A phenylalanine on a helix is the most distinctive feature of this binding site on shikimate kinase, an enzyme that adds phosphate to shikimate. In the starting complex, four residues of the small helical binder touch that one ring. This document reports computed structures and predicted binding effects; nothing in it was measured.

Target, shikimate kinase: MPSNPRGGTSALARKPLALLGFMGSGKTVVGALVAARAGARFHDLDLMIEQEAGMTIADIFATRTEAAFRALEKELLPKALTPGSVVALGGGTLIDDANWRLVATQSMTVYLEVPFQAMWGRVHAQSGRPLIAGRSRDEIEALFERRRPRYEESSCRVDGDRPAEVVAAEVMRLWCG

Starting binder: MSKFEEAKKILEENRDAIKNMSDEEVEDLFFTLIKLAAKDGPEARSEIVRLFIKAVAAAHPDVVKDLLDLYREKQ

This is the structural model for those sequences.
């Protein structure tokens, strides 16, 4: 197999790019920017699930079981991981060890690292509403810290506490460069 | 008297008020229900999430979506 002079993968053999991070990390915005700039497909797993089910994820939870949602998630995940694509994954997808193993072996994983305080501020600004009950803030911070080790298993970590275009440029260099 | 049944009772007691709840009140209700039902195990927790969404999502679709996103990450 010919060597890649830049230490990366050729465009013809490029693994999908999987962006990881907690809510408010900018995965979707950065993912869409990277895909547009690379001329790549952008796969949003949550959207794929909704299209397959014919209903929103909230409706899946309300009318079926949580287990049924997770089964759809597991079924559709491999279809999102197509060569040369950019993939945004929904919350909790990578808790399942088999899902994590699949993503880690078949994609380039990039963790968009954002400090909790910055991420908390983004969630408020993006939604226009506070998650302000003291207990809910503490629980979200605890969740952030529990998730961090899985995200830190990513191939690369990128400072996500910057404008999305700057973050996307760095991700492009890692993935395409 | 199971913790799951207590959570269901709390949800039903709030049913008529849901339409007029603030985002903060919806969030407080969600976390109260989840914390309580989780004491009876993951199946009870999953069922209370289902009941909550069924009761609340029509009036508060964006808040419910964000709360569900948080719930999914916790699992």

The phenylalanine is F61 of the target. Near it lie small residues (A58, A62), charged ones (D46, E66, R70, E73) and a glycine-rich loop (G90 to G92). Loops carrying R129, I132 and S136 extend the site. The binder meets it with helices 2, 3 and 4. Each step tests one or two substitutions against the parent sequence, the best design so far.

## Step 1: I53T

I53, on binder helix 3, touches the target's A58, F61 and A62. What happens when this greasy side chain becomes a smaller, more polar threonine?

Prediction: binding is stronger, and T53 enters the parent sequence. T53 keeps A58 and A62 but gives up F61, which the binder's V49 now touches. A small side chain may be enough beside two alanines.

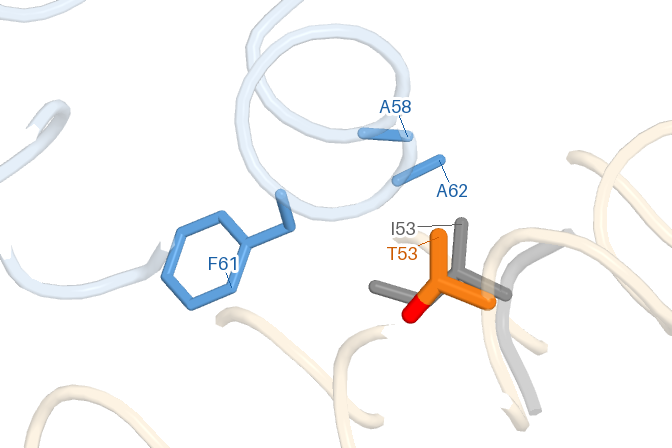
Close-up of I53T with the target's A58, F61 and A62; the old side chain is gray, the new one orange and the target's residues blue. Throughout, dashed lines are the polar contacts of just the one model drawn; some don't hold up in repeat predictions, and the text doesn't count them.

## Step 2: E24S

E24, on helix 2, rests against the target's A133. Does it matter if a short, uncharged serine takes its place?

Prediction: binding is about the same, so the parent sequence stands. S24 meets the target's P130 instead. The binder also loses a salt bridge from D23 to R129 and a hydrogen bond from E27 to the backbone of A133. The contacts do not explain why these losses carry no predicted cost.

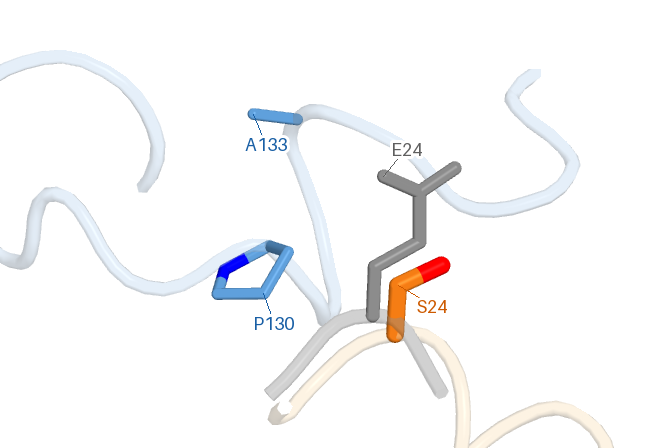
Close-up of E24S with the target's P130 and A133.

## Step 3: E73M

E73, near the end of helix 4, touches the target's F22, G91 and L143 and hydrogen-bonds to Y151. Its backbone also bonds to R147. How does an uncharged methionine compare?

Prediction: the substitution is superior by the score, and M73 joins the parent sequence. The Y151 bond goes, a contact with M23 appears, and the rest remain. Methionine may suit this largely nonpolar group of neighbors.

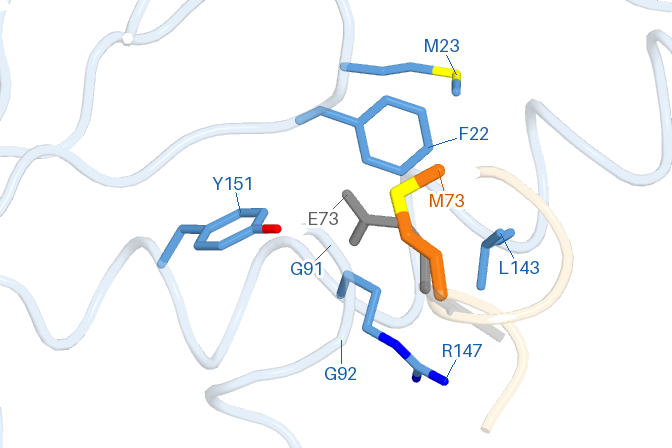
Close-up of E73M with the target's F22, M23, G91, G92, L143, R147 and Y151.

## Step 4: T53W + R72Y

T53 touches the target's A58 and A62. R72, on helix 4, forms a salt bridge with D46, lies against F61 and F69, and bonds through its backbone to R70, whose like charge is close by. Can two aromatic side chains replace them?

Prediction: binding is far weaker, and both substitutions are dropped. The model does not settle on a reliable placement, so no new contacts can be read. Tyrosine lacks the positive charge that paired with D46, which may contribute, but the two changes cannot be separated.

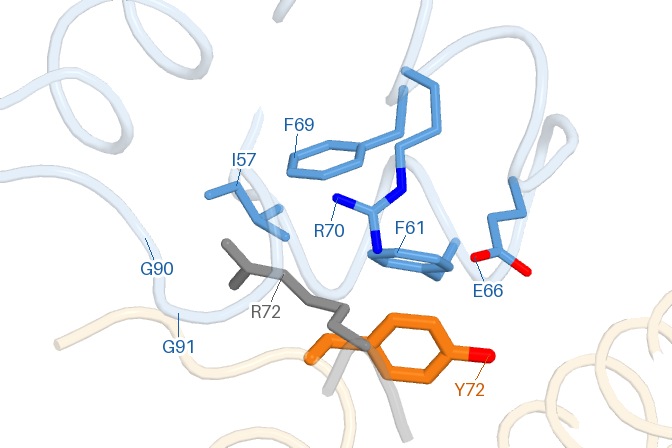
Close-up of R72Y with the target's I57, F61, E66, F69, R70, G90 and G91.

## Step 5: D23P + M73E

D23, on helix 2, forms a salt bridge with the target's R129. M73 touches F22, M23, G91 and L143, with a backbone bond to R147. What if proline replaces the first and glutamate returns at the second?

Prediction: binding is weaker, so the parent sequence is kept. P23 touches P130 instead, while E73 trades M23 for a hydrogen bond to Y151. Elsewhere, the binder's R72 loses F61 and F31 gains S136. Losing the charge opposite R129 may hurt, although that salt bridge also vanished in step 2 without a predicted penalty.

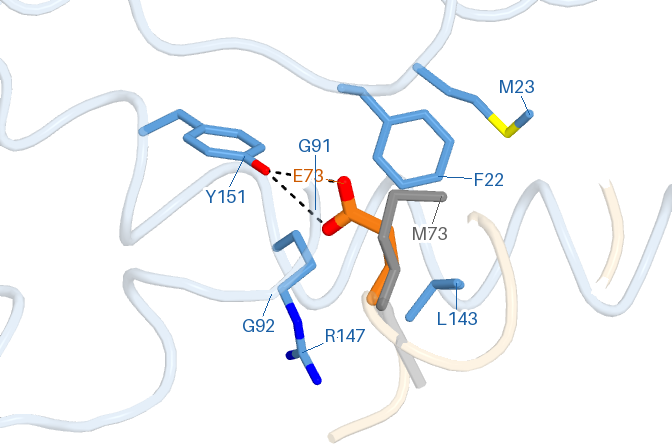
Close-up of M73E with the target's F22, M23, G91, G92, L143, R147 and Y151.

## Step 6: A57H + K74M

A57, on helix 3, has no lasting contact with the target. K74, on helix 4, touches L143 and bonds through its backbone to R147. What do histidine and methionine do here?

Prediction: the pair is superior by the score, and both enter the parent sequence. H57 reaches A58 and hydrogen-bonds to D59. M74 keeps L143 but loses the R147 bond. The new polar partner for D59 may help, yet neither substitution can claim the gain alone.

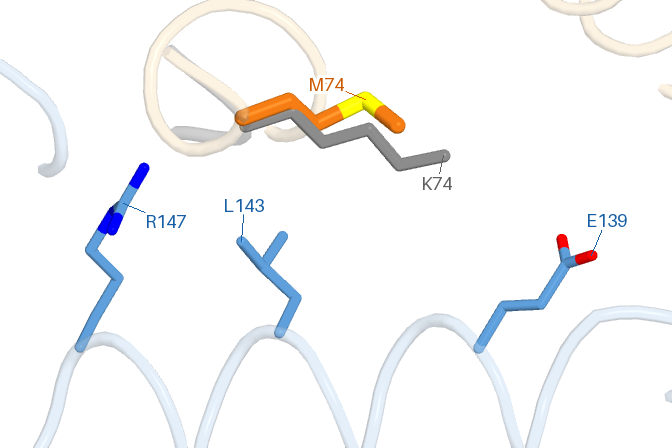
Close-up of K74M with the target's E139, L143 and R147.

## Step 7: L70R

L70, on helix 4, lies against the target's M23, I132 and I140. Could a long, positively charged arginine work in the same place?

Prediction: binding is far weaker, and L70 stays. The new arginine keeps none of those three contacts and sits near the like-charged R129 of the target. The binder's D23 loses its salt bridge to R129, while E24 and F31 lose A133 and S136. Charge in a greasy setting, close to another positive charge, is a likely cause.

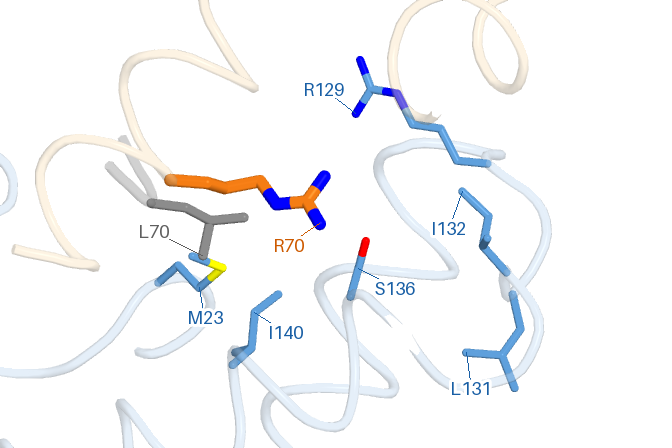
Close-up of L70R with the target's M23, R129, L131, I132, S136 and I140.

## Step 8: Q75P

Q75, the binder's last residue, hydrogen-bonds to the target's E66, touches I95 and bonds through its backbone to R147. Is proline an acceptable substitute?

Prediction: no real difference, so the parent sequence is unchanged. P75 gives up all three partners and touches R146, while the binder's E27 gains a hydrogen bond to the backbone of I132. That new bond may offset part of the loss.

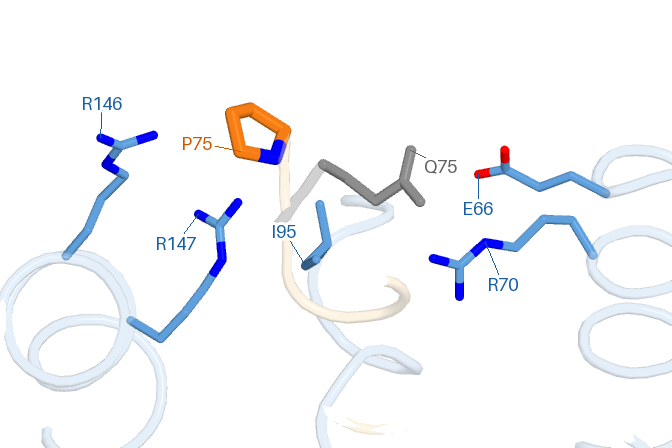
Close-up of Q75P with the target's E66, R70, I95, R146 and R147.

## Step 9: R72P

In the current parent sequence, R72 forms salt bridges with the target's D46 and E73, touches F61 and F69, and bonds through its backbone to R70. What follows if proline stands there?

Prediction: binding is far weaker, and R72 is retained. The whole binder shifts. P72 touches G92 and I95, E27 and D28 find new hydrogen bonds to H124 and S136, and M73 loses its backbone bond to R147. Proline cannot supply the positive charge facing D46 and E73, a probable part of the cost.

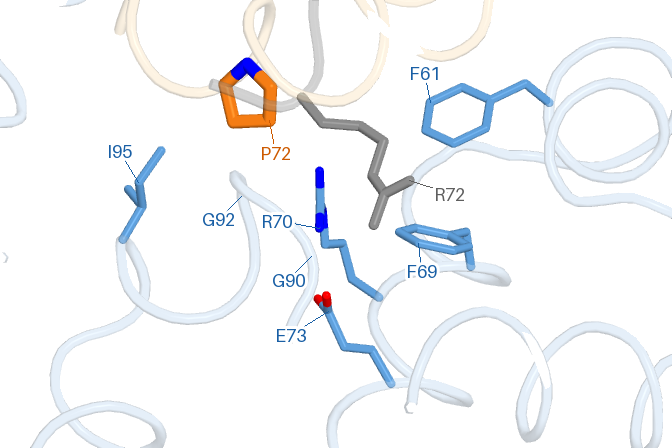
Close-up of R72P with the target's F61, F69, R70, E73, G90, G92 and I95.

## Step 10: V63W + L70W

V63, on helix 4, makes only a marginal contact with the target's R129; L70 touches M23, I132 and I140. Is there room for two tryptophans?

Prediction: the double substitution is far inferior by the score and goes no further. W63 finds no lasting contact. W70 keeps M23 and I132, adds V123 and L131, and loses I140. Elsewhere, D23, F31 and S46 lose their contacts with R129, S136 and E66. Tryptophan's bulk may disturb its surroundings, but the pair hides which change matters.

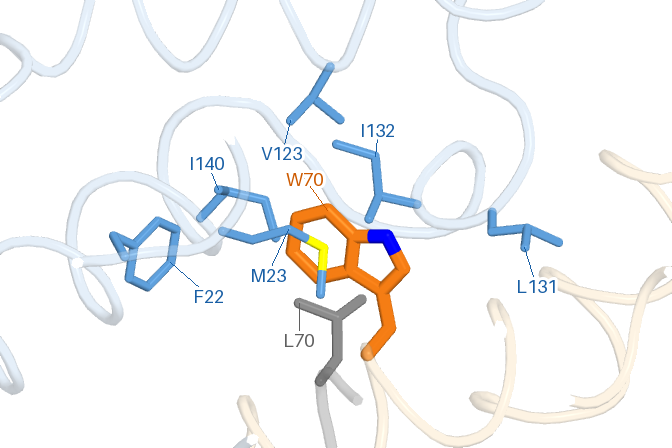
Close-up of L70W with the target's F22, M23, V123, L131, I132 and I140.

## Step 11: T53W + D66I

T53 touches the target's A58 and A62. D66, on helix 4, forms a salt bridge with R129 and touches L131. How do a large aromatic and a greasy isoleucine fare?

Prediction: binding is far weaker, and the parent sequence remains. W53 adds F61 to its contacts, while V49 loses F61 and H57 loses A58. I66 touches only I132. Giving up the negative charge opposite R129 may be costly, though tryptophan could share the blame.

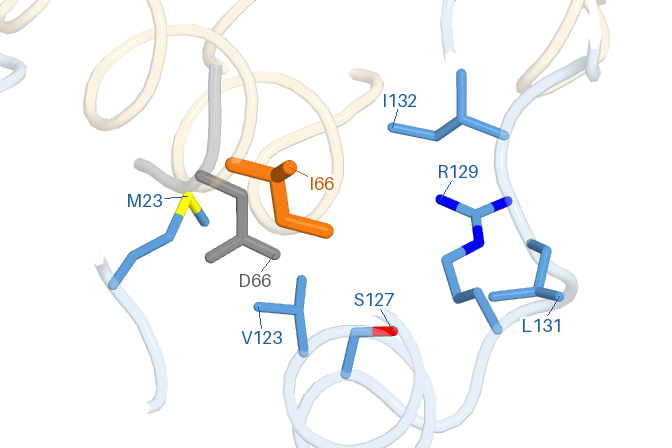
Close-up of D66I with the target's M23, V123, S127, R129, L131 and I132.

## Step 12: E24A + L68E

E24 now forms a salt bridge with the target's R135 and touches A133. L68, on helix 4, touches A58 and F61. What if the first loses its charge and the second gains one?

Prediction: binding is far weaker, so neither is kept. A24 makes no lasting contact. E68 still touches A58 and F61, and I57 as well. More contacts do not mean a better fit: a charged group against these nonpolar residues is a plausible problem, though the loss at 24 may add to it.

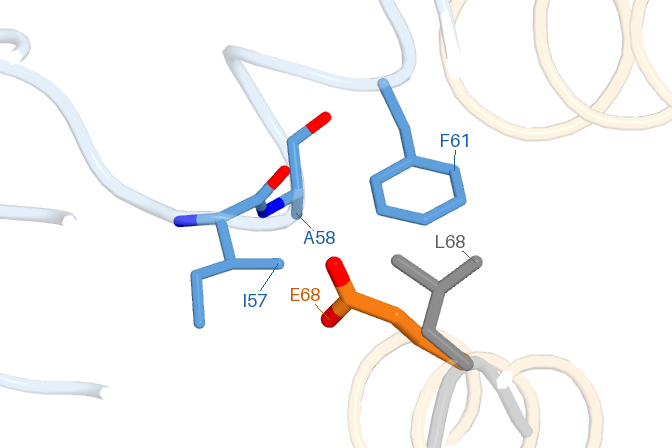
Close-up of L68E with the target's I57, A58 and F61.

## Step 13: R72N

R72 still bridges the target's D46 and E73 and lies against F61 and F69. Can a short, neutral asparagine do its work?

Prediction: binding is weaker, and R72 stays. N72 keeps only a hydrogen bond to R70. The binder's T53 gains F61, while E24 loses A133. The missing positive charge is again the likely reason.

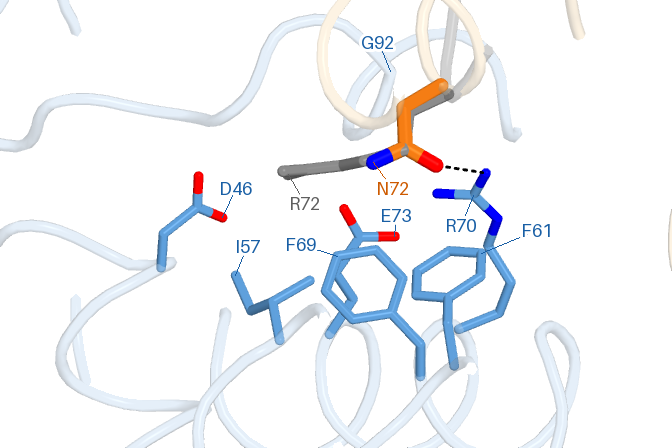
Close-up of R72N with the target's D46, I57, F61, F69, R70, E73 and G92.

## Step 14: R72H

The same arginine, with the same partners, now gives way to histidine, which is aromatic and polar. Is that close enough?

Prediction: the change is inferior by the score, and the parent sequence holds. H72 touches F69 and G92 and hydrogen-bonds to R70 and E73, but the link to D46 is gone. Histidine is usually mostly uncharged at neutral pH, so it may pair less well with these acids.

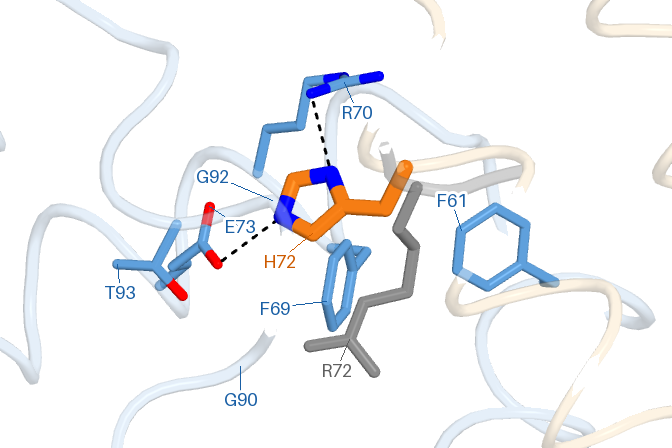
Close-up of R72H with the target's F61, F69, R70, E73, G90, G92 and T93.

## Step 15: M73E

M73 touches the target's F22, G91 and L143, with a backbone bond to R147. Does glutamate, tested alone in this newer parent sequence, change the result?

Prediction: binding is about the same, and M73 is kept. E73 retains those contacts and adds a hydrogen bond to Y151. The binder's E27 gains L131 and a bond to the backbone of I132, while Q75 loses E66. The new bonds may balance what methionine offered.

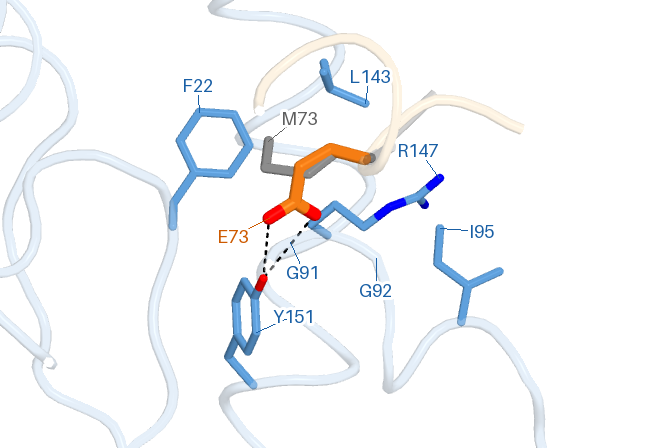
Close-up of M73E with the target's F22, G91, G92, I95, L143, R147 and Y151.

## The design after the last step

The best design carries I53T, A57H, E73M and K74M. Its predicted binding is far stronger than that of the starting design.

Final binder: MSKFEEAKKILEENRDAIKNMSDEEVEDLFFTLIKLAAKDGPEARSEIVRLFTKAVHAAHPDVVKDLLDLYRMMQ

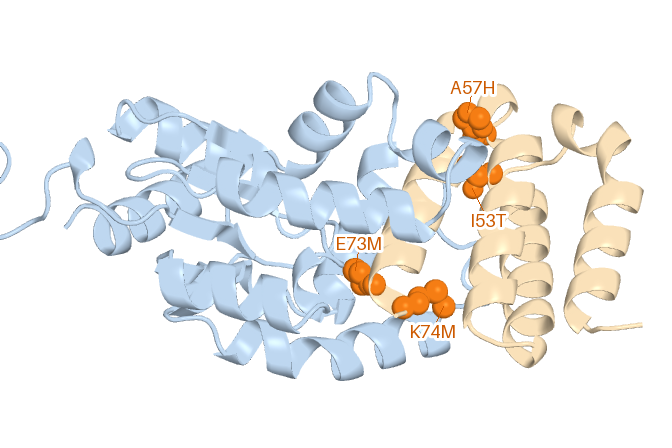
The whole final complex, with the target pale blue, the binder pale orange and the side chains that differ from the start shown as orange spheres.

## What this target wants from a binder

The predictions favor a helix 4 that alternates greasy and charged contacts. Position 72 asks for arginine, facing D46 and E73: asparagine, histidine and proline each score worse alone, and tyrosine does so alongside another change. Position 70 favors leucine against M23, I132 and I140. Arginine is strongly disfavored there, and tryptophan looks poor, though it was tested only in a pair.

Other lessons are less certain, because the substitutions came in pairs. Keep a nonpolar residue at 68, near A58 and F61, and a negative charge at 66, near R129. Aspartate at 23 may help with the same arginine. On helix 3, threonine is preferred to isoleucine at 53, and tryptophan there appears only in failing pairs. Histidine at 57 and methionine at 74 are favored together.

Some positions are forgiving. Serine at 24 and proline at 75 change little. Methionine at 73 helped early, but glutamate later matched it. Above all, avoid placing charge on the greasy patches or removing it opposite the target's charged residues, and do not judge a substitution by its number of contacts alone.